# Mutating a nanobody against a Rieske domain from an Acidobacteriota bacterium

The binder covered a surface made of short helices, neighboring strands and several loops on a Rieske domain-containing protein from an Acidobacteriota bacterium. This surface mixed hydrophobic patches with polar and charged side chains. The binder was a 121-residue nanobody (VHH), and residues are numbered sequentially along each chain, without an antibody numbering scheme. All structures and binding effects described here were predicted by computation, and none was measured in an experiment.

Target sequence: MAGNYQELQAKMTWFKAATLDQLKERKKALVCIQGLDILIVYDSGTVHALENICSHEDASLFEGCIEGDDILCPLHSWRFNYKTGSCLTGDDFDLPVYKTKIVNNTIWVDVEE

Starting binder sequence: EVQLVESGGGLVQPGGSLRLSCAASGRTFSIYSMGWFRQAPGKGRELVASIRWISGGTYYPDSVEGRFTISRDNAKRMVYLQMNSLRAEDTAVYYCAAFAPDSSGLYFAYWGQGTQVTVSS

The predicted pose of the binder on its target:
């Protein structure tokens, strides 16, 4: 009983973020969930979610450019793999990534790490 | 949805100044940020100034820092770019951008039509 109750409370971490059709057209979008600014990127039928604020100088990655598997910060072109959050430009600057799922045409994001 | 109209472009001599204006209309209540971007012939569109709506924080790339200033007037729904110490390499079409939510609450980029800035002696 107590374990099931705790599991039910923990499952309140998936949030409706966008539709797939919206993202296909625009390539990337920003969603604000539970006080988090989350960048969502569409890539060939998959969707990836990561922290929007560049860890180097706090610029918004949503304002940057996508090149292949990377998002480039608009301020100093710091490079992050949007699938893994890995910073390719500097050590110890990796960004959080969030799990996603697509149910029908709806994209959900798990903000629990 | 946000609609943006830029104005204030023109021809100016090197070392001169110019002030661009951007009028925002439509759904402007929940703007994340606004910014100015430029695109020179044969080049990609690049950020030149951004202002975070809630915090008021601004940021600029190194190429314009100290020369360009972004500001806003919330009551008039206007954003401005003051450009000083202009150089030939600043010649470009300048676009106002808003990063704002649509009716579903998802944030996208909205662009104006652009205004030409030409720096030439």
């Amino acid at each position: 009983m107590a374990g099931n109750y705790q599991e039910l409370q923990a499952k309140m971490t998936w949030f409706k973020a966008a539709t797939l059709d919206q993202l296909k057209e625009r390539k990337k979008a920003l969603v604000c969930i539970q006080g988090l600014d989350i960048l969502i990127v569409y890539d060939s039928g998959t969707v990836h979610a990561l922290e929007n604020i560049c860890s180097h100088e706090d610029a918004s990655l949503f304002e940057g450019c996508i090149e292949g598997d990377d998002i480039l910060c608009p301020l100093h072109s710091w490079r992050f793999n949007y699938k893994t959050g890995s910073c390719l430009t500097g050590d110890d600057f990796d960004l959080p990534v969030y799990k996603t799922k697509i149910v029908n045409n709806t994209i959900w994001v798990d903000v629990e790490e | 949805e946000v609609q943006l109209v830029e104005s204030g472009g023109g021809l100016v001599q090197p070392g001169g100044s110019l002030r661009l204006s951007c009028a925002a209309s439509g759904r402007t209540f929940s703007i994340y940020s606004m910014g100015w971007f430029r695109q020179a012939p044969g080049k990609g569109r690049e950020l030149v100034a951004s202002i975070r709506w809630i915090s008021g924080g601004t940021y600029y790339p190194d190429s314009v820092e100290g020369r360009f200033t972004i500001s806003r007037d919330n009551a008039k729904r206007m954003v401005y770019l003051q450009m000083n110490s202009l150089r030939a390499e600043d010649t470009a079409v300048y676009y106002c951008a808003a990063f704002a939510p649509d009716s579903s609450g998802l944030y996208f980029a909205y662009w104006g039509q652009g205004t030409q800035v030409t720096v030439s002696s």

In the starting model, the binder's CDR3 lay across target residues A18, Q22, R26, A29, L30, V31, F62 and E63. Binder Y32, in CDR1, packed against target L30 and hydrogen-bonded to target D37 and N52. CDR2 and the nearby framework met the target's loops at D58 to S60 and P74 to H76, while binder S33, S50 and Y59 all hydrogen-bonded to target E63. Each round mutated the current lead, the best design up to that point, and was compared with it.

## The CDR2 edge and the CDR3 face

In round 1, with the starting design as the baseline, Y to D at position 59 kept predicted affinity about level. The CDR2 tyrosine had packed against target A59 and L75 and hydrogen-bonded to E63 and the backbone of S60. The shorter aspartate retained only the L75 contact. Elsewhere, binder S50 and S104 lost their hydrogen bonds to target E63 and Q22, while framework F37 and R45 came to rest on target C65. These gains may have offset the losses, and the tyrosine appeared dispensable. The mutation was not kept.

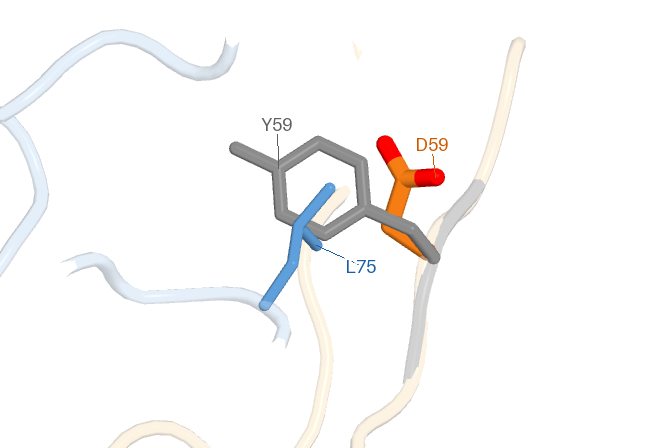
Y to D at binder position 59 beside target L75, with the old binder laid onto the new pose; close-ups show the old side chain in gray, the new one in orange and target residues in blue. The close-ups each come from a single predicted structure, whose polar contacts are dashed; a bond that most other predictions lack is treated as absent in the text.

Round 2 placed F to E at position 108, giving what was likely a poorer binder than the current lead. This CDR3 phenylalanine had lain against Q22 and R26 of a target helix and A29 of the following strand. With glutamate, no reliable binding pose emerged. A carboxylate might in principle pair with R26, but the result suggested that ring packing on the nonpolar parts of these residues mattered more.

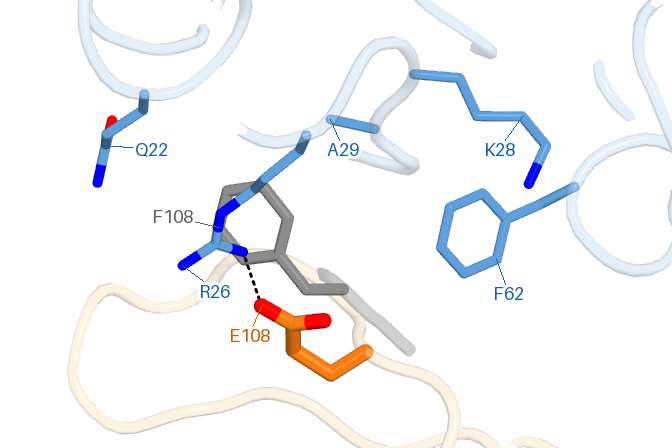
F to E at binder position 108, with target Q22, R26, K28, A29 and F62.

Following L to I at position 106 in round 3, the binder was predicted to bind the target more tightly. In CDR3, leucine had touched target A18, Q22, A29 and V31, whereas isoleucine kept only A18 and V31. The backbone of binder A109 gained a hydrogen bond to target R26, and binder F37 and R45 packed on target C65. The hydrogen bonds from binder Y59 to target E63 and from binder S104 to target Q22 were lost. Since the C65 contacts had brought no net benefit in round 1, a more plausible explanation was that the β-branched side chain settled CDR3 into a better shape. This variant became the current lead.

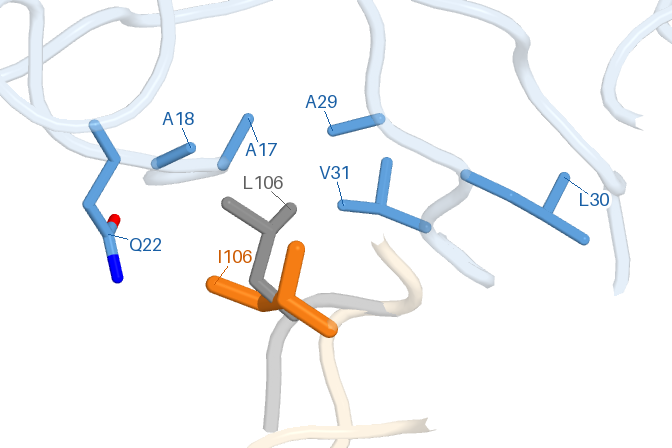
L to I at binder position 106, with target A17, A18, Q22, A29, L30 and V31.

## The aromatic residues of CDR3

When round 4 combined I to F at position 106, Y to W at position 107 and F to L at position 108, predicted binding was far poorer. These consecutive binder residues had covered target A18 and V31, L30 and F62, and Q22, R26 and A29, respectively. The variant could not be placed on the target with confidence. Enlarging two side chains while removing a ring from the third may have spoiled the fit, although this round could not apportion the loss.

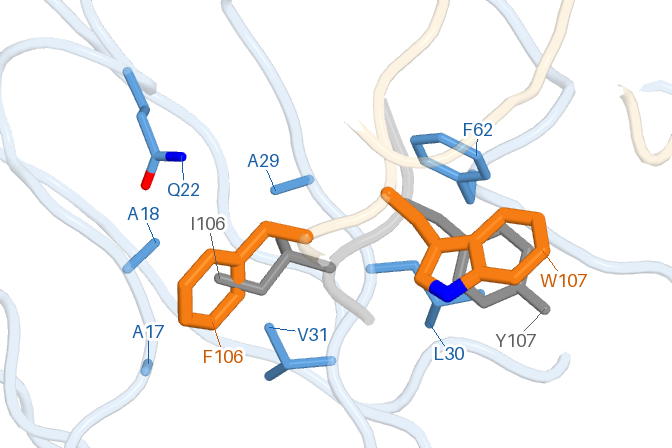
I to F at binder position 106 and Y to W at position 107, laid onto the earlier pose, with target A17, A18, Q22, A29, L30, V31 and F62.

Round 5 evaluated F to H at position 108, and this binder was modelled to bind much more weakly than the current lead. Histidine is flat and aromatic, but smaller and more polar than phenylalanine. No dependable pose replaced the old packing on target Q22, R26 and A29, implying that a ring alone was insufficient.

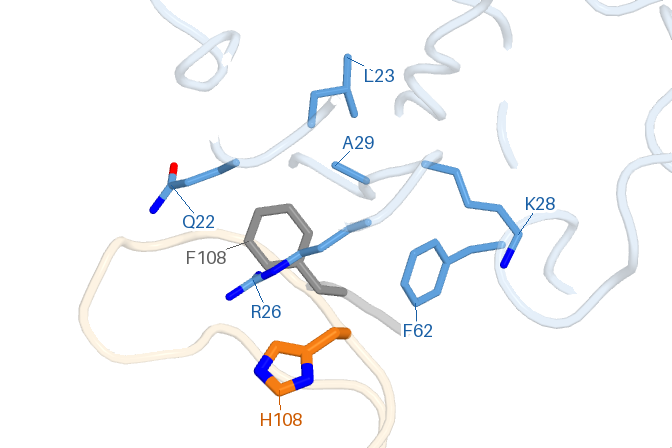
F to H at binder position 108, with target Q22, L23, R26, K28, A29 and F62.

In round 6, Y to D at position 107 made the binder bind far worse in the prediction. The tyrosine had packed on target L30 and F62, and its backbone had hydrogen-bonded to the backbone of L30. Aspartate could in principle keep that main-chain bond, yet the pose became uncertain. The likely costs were the lost ring and a charge placed against two hydrophobic side chains.

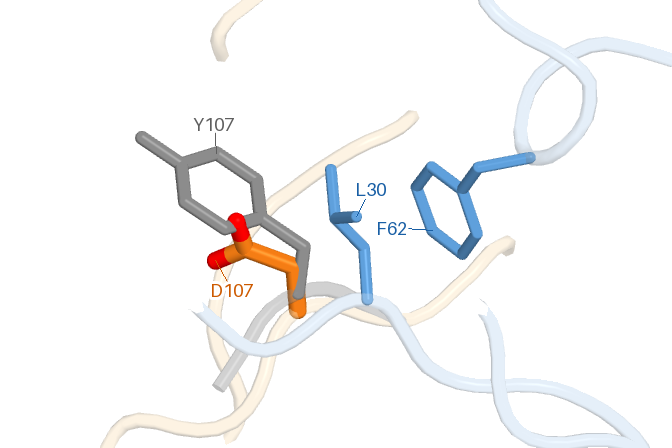
Y to D at binder position 107, laid onto the earlier pose, with target L30 and F62.

Relative to the current lead, F to V at position 108 in round 7 sharply lowered predicted affinity. Valine preserved hydrophobic character but gave no trustworthy pose. It was probably too short to span target Q22, R26 and A29 as phenylalanine had.

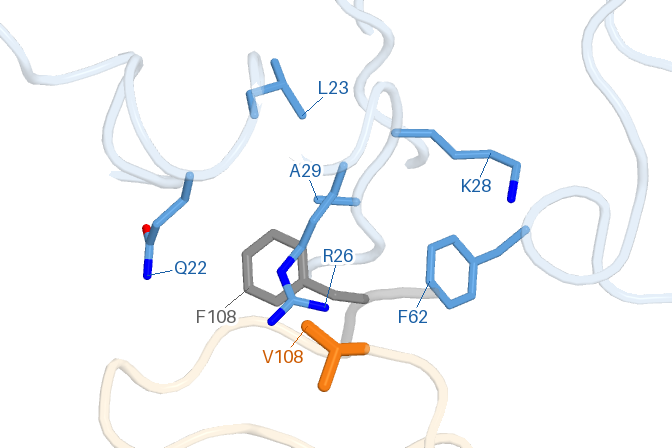
F to V at binder position 108, with target Q22, L23, R26, K28, A29 and F62.

Round 8 introduced Y to Q at position 110, likely a much poorer binder than the current lead. In the lead, this CDR3 tyrosine packed on target R26, and without it the binding mode was unresolved. Aromatic rings pair well with arginine side chains, so glutamine may have given up that interaction, or the ring may have helped to support the loop itself.

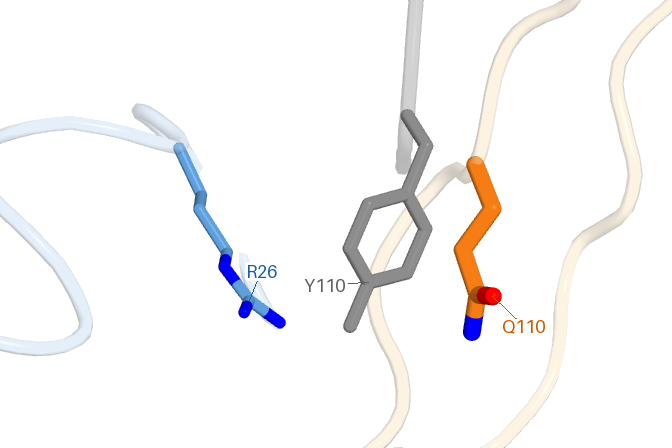
Y to Q at binder position 110, with target R26.

After F to R at position 99 in round 9, the binder was expected to bind far less tightly. This phenylalanine, near the start of CDR3, had rested on target F62 and E63. Although arginine could conceivably form a salt bridge with E63, no convincing complex was found. A long, charged side chain may have been a poor partner for the F62 ring.

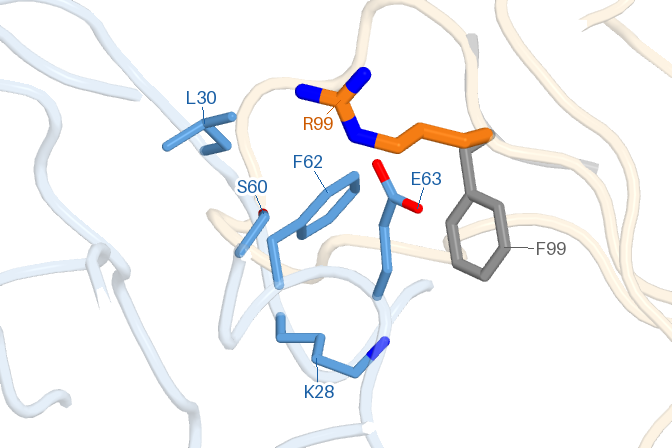
F to R at binder position 99, laid onto the earlier pose, with target K28, L30, S60, F62 and E63.

With F to L at position 108 made alone in round 10, binding was likely to be much poorer. Leucine is closer to phenylalanine in size than valine is, but it too left the pose undetermined. Target Q22, R26 and A29 seemed to need a broad, flat partner. This mutation was therefore enough by itself to produce a loss like that of round 4, leaving the other two mutations of that round unjudged.

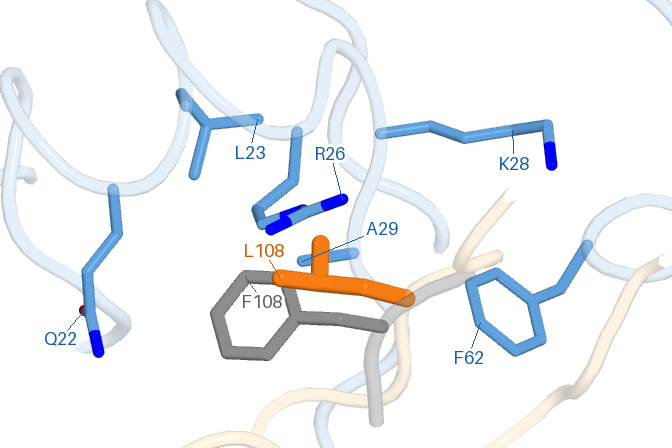
F to L at binder position 108, laid onto the earlier pose, with target Q22, L23, R26, K28, A29 and F62.

Round 11 tested F to Q at position 108, which was computed to bind far more weakly than the current lead. A neutral amide could offer hydrogen bonds to target Q22 or R26, but no well-defined pose resulted. Charged, polar and aliphatic replacements had now all fallen short, consistent with a need for a large, nonpolar ring. The round 3 design remained the lead.

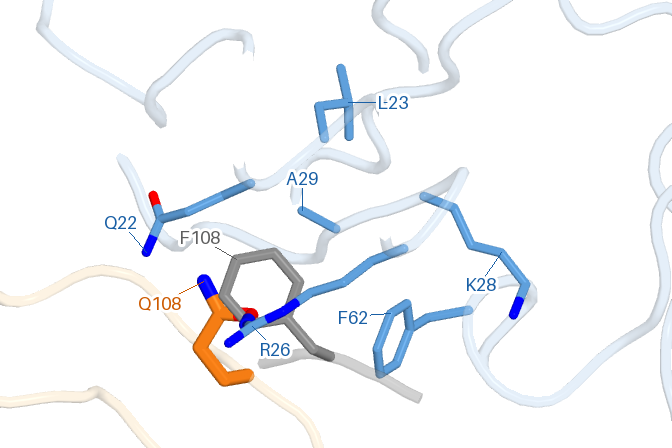
F to Q at binder position 108, with target Q22, L23, R26, K28, A29 and F62.

## The region around target F62 and E63, and the binder's loops

In round 12, S to T at position 33 was predicted to make the binder bind better. This CDR1 serine had hydrogen-bonded to target E63 in the starting design, but only grazed it in the current lead. Threonine packed against E63, presumably because its extra methyl group filled a small gap. The variant was adopted as the lead.

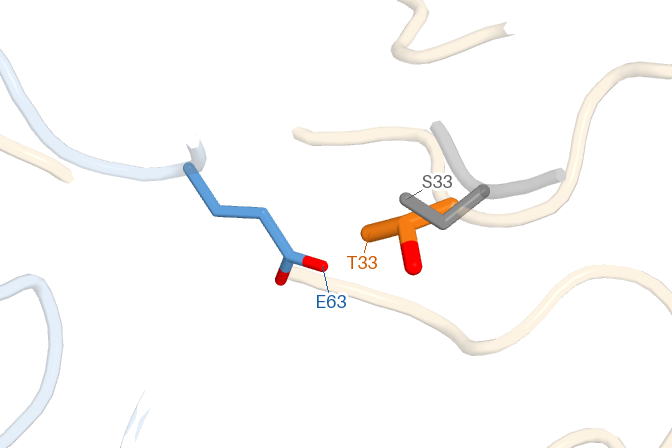
S to T at binder position 33, with target E63.

Against this new baseline, round 13 combined F to D at position 29, F to Y at position 99 and I to L at position 106, and predicted affinity fell steeply. Binder F29, in CDR1, had made no persistent target contact, while binder F99 had packed on target F62 and E63, and I106 on target A18 and V31. The variant had no reliable pose. Position 29 often anchors CDR1 in the nanobody core, so a charge there may have disturbed the loop. The added hydroxyl at 99 and the reversal of round 3 could also have contributed.

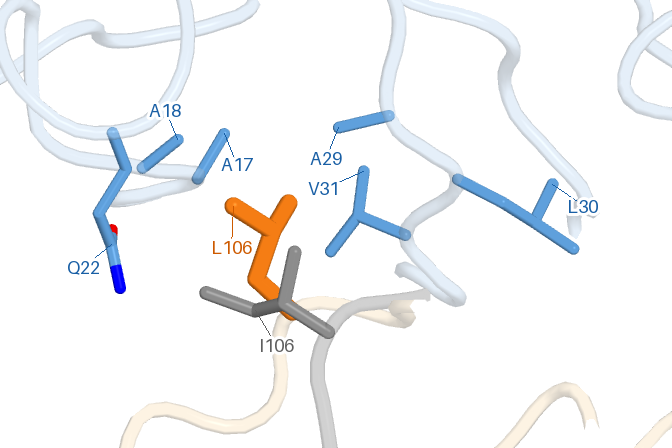
I to L at binder position 106, with target A17, A18, Q22, A29, L30 and V31.

Round 14 joined F to Y at position 99, I to F at position 106 and F to S at position 108, likely a far poorer binder than the current lead. All three binder positions had packed on the target, along the stretch from A18 to F62 and E63, and the new complex could not be modelled with confidence. Given the earlier results at position 108, serine was a plausible cause, but none of the three mutations was tested alone.

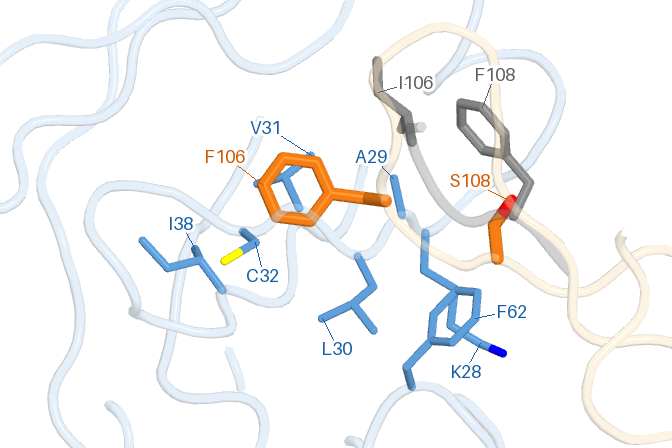
I to F at binder position 106 and F to S at position 108, laid onto the earlier pose, with target K28, A29, L30, V31, C32, I38 and F62.

Following F to V at position 99 in round 15, the binder was predicted to bind much less tightly. The ring that had covered target F62 and E63 was gone, and the pose was no longer credible. In this background, with binder T33 and I54, the smaller side chain may have left the interface poorly filled.

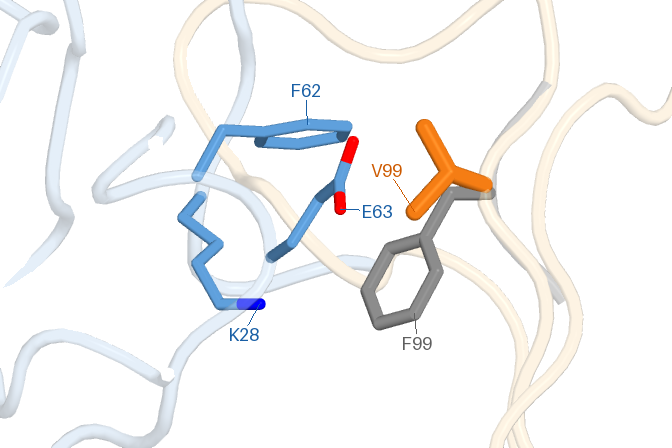
F to V at binder position 99, laid onto the earlier pose, with target K28, F62 and E63.

When round 16 made T to S at position 33, I to S at position 54 and F to V at position 99 together, predicted binding was far better. The binder shifted on the target. Its V99 packed on target F62 without reaching E63, and its S33 hydrogen-bonded to E63 where threonine had packed. Binder Y32 gained packing on target L30 and C32 and a hydrogen bond to D37. Binder F37 and R45 left target C65, and binder R52 lost a salt bridge with E63.

Position 54, in CDR2, made no steady contact with either side chain, so the contacts did not explain its role. Valine at 99 had been unfavorable alone, and serine at 33 had earlier been inferior to threonine. The gain therefore belonged to the combination, which perhaps let the binder reseat with CDR1 closer to the target. All three mutations were carried forward.

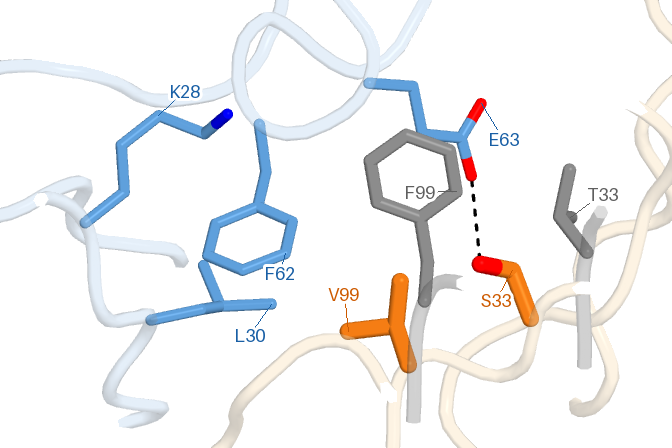
F to V at binder position 99 and T to S at position 33, with target K28, L30, F62 and E63.

Round 17 evaluated S to E at position 103, and this binder was modelled to bind about as strongly as the current lead. Neither side chain at this CDR3 position engaged the target consistently, so the added charge probably faced solvent. Serine was retained.

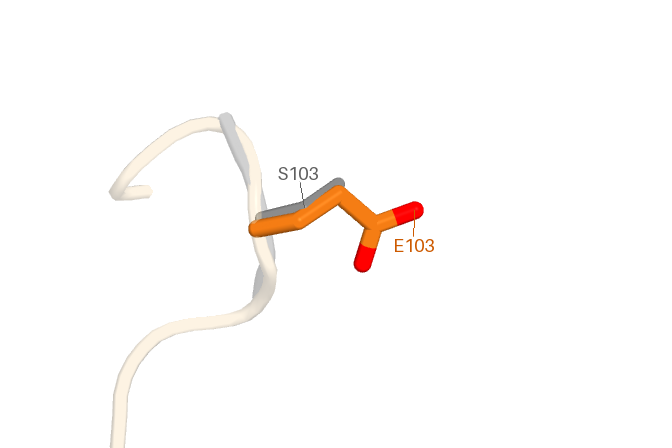
S to E at binder position 103, with no target residue close enough to be drawn.

## The complex as a whole

The round 16 design was the best overall, with a confidently modelled interface and far better predicted binding than the start. Because position 33 had returned to serine, it differed from the start only by I to S at position 54, F to V at position 99 and L to I at position 106.

Final binder sequence: EVQLVESGGGLVQPGGSLRLSCAASGRTFSIYSMGWFRQAPGKGRELVASIRWSSGGTYYPDSVEGRFTISRDNAKRMVYLQMNSLRAEDTAVYYCAAVAPDSSGIYFAYWGQGTQVTVSS

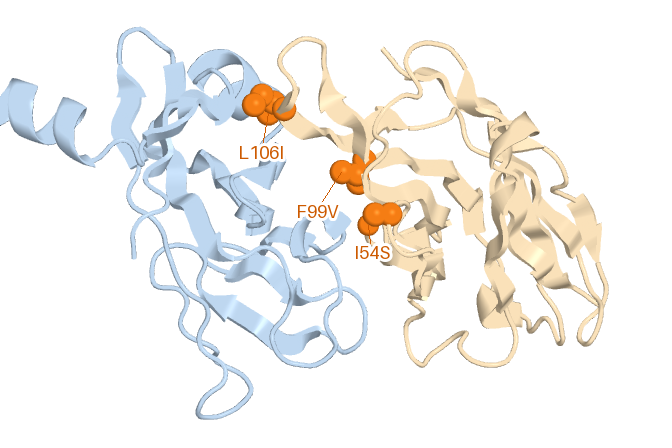
The whole final complex, with the target in pale blue, the binder in pale orange and side chains that differ from the start as orange spheres.

## What the predictions favored on this surface

The predictions favored a hydrophobic CDR3 stretch laid along the target strand containing A29, L30 and V31. At binder position 108 they favored phenylalanine, against target Q22, R26 and A29. At 107 they favored tyrosine over aspartate, with the ring on target L30 and C32 and the backbone paired with L30. At 106, isoleucine was preferred to leucine and packed on target A17, A18 and V31. Binder A109 added a backbone hydrogen bond to target R26 and packing on F62.

Target F62 was best served by a nonpolar residue at binder position 99, with valine favored only in the company of S33 and S54. Target E63 took hydrogen bonds from the small hydroxyl side chains of binder S33 and S50. Binder Y32 used its ring on target L30 and C32 and hydrogen-bonded to D37 and N52. Hydrogen bonds from binder R52, D62 and D102 to the target's D58 backbone, H76 and Q22, and packing on target P74 and L75, rounded out the interface, although most of these contacts were never probed directly.

The predictions argued against smaller or more polar side chains at binder position 108, aspartate at 107, glutamine at 110 and arginine at 99. Acidic residues were tolerated at 59 and 103 without benefit. Offering a complementary charge to target R26 or E63 did not make up for a lost ring, and a side chain that was unfavorable alone could still be favored in combination.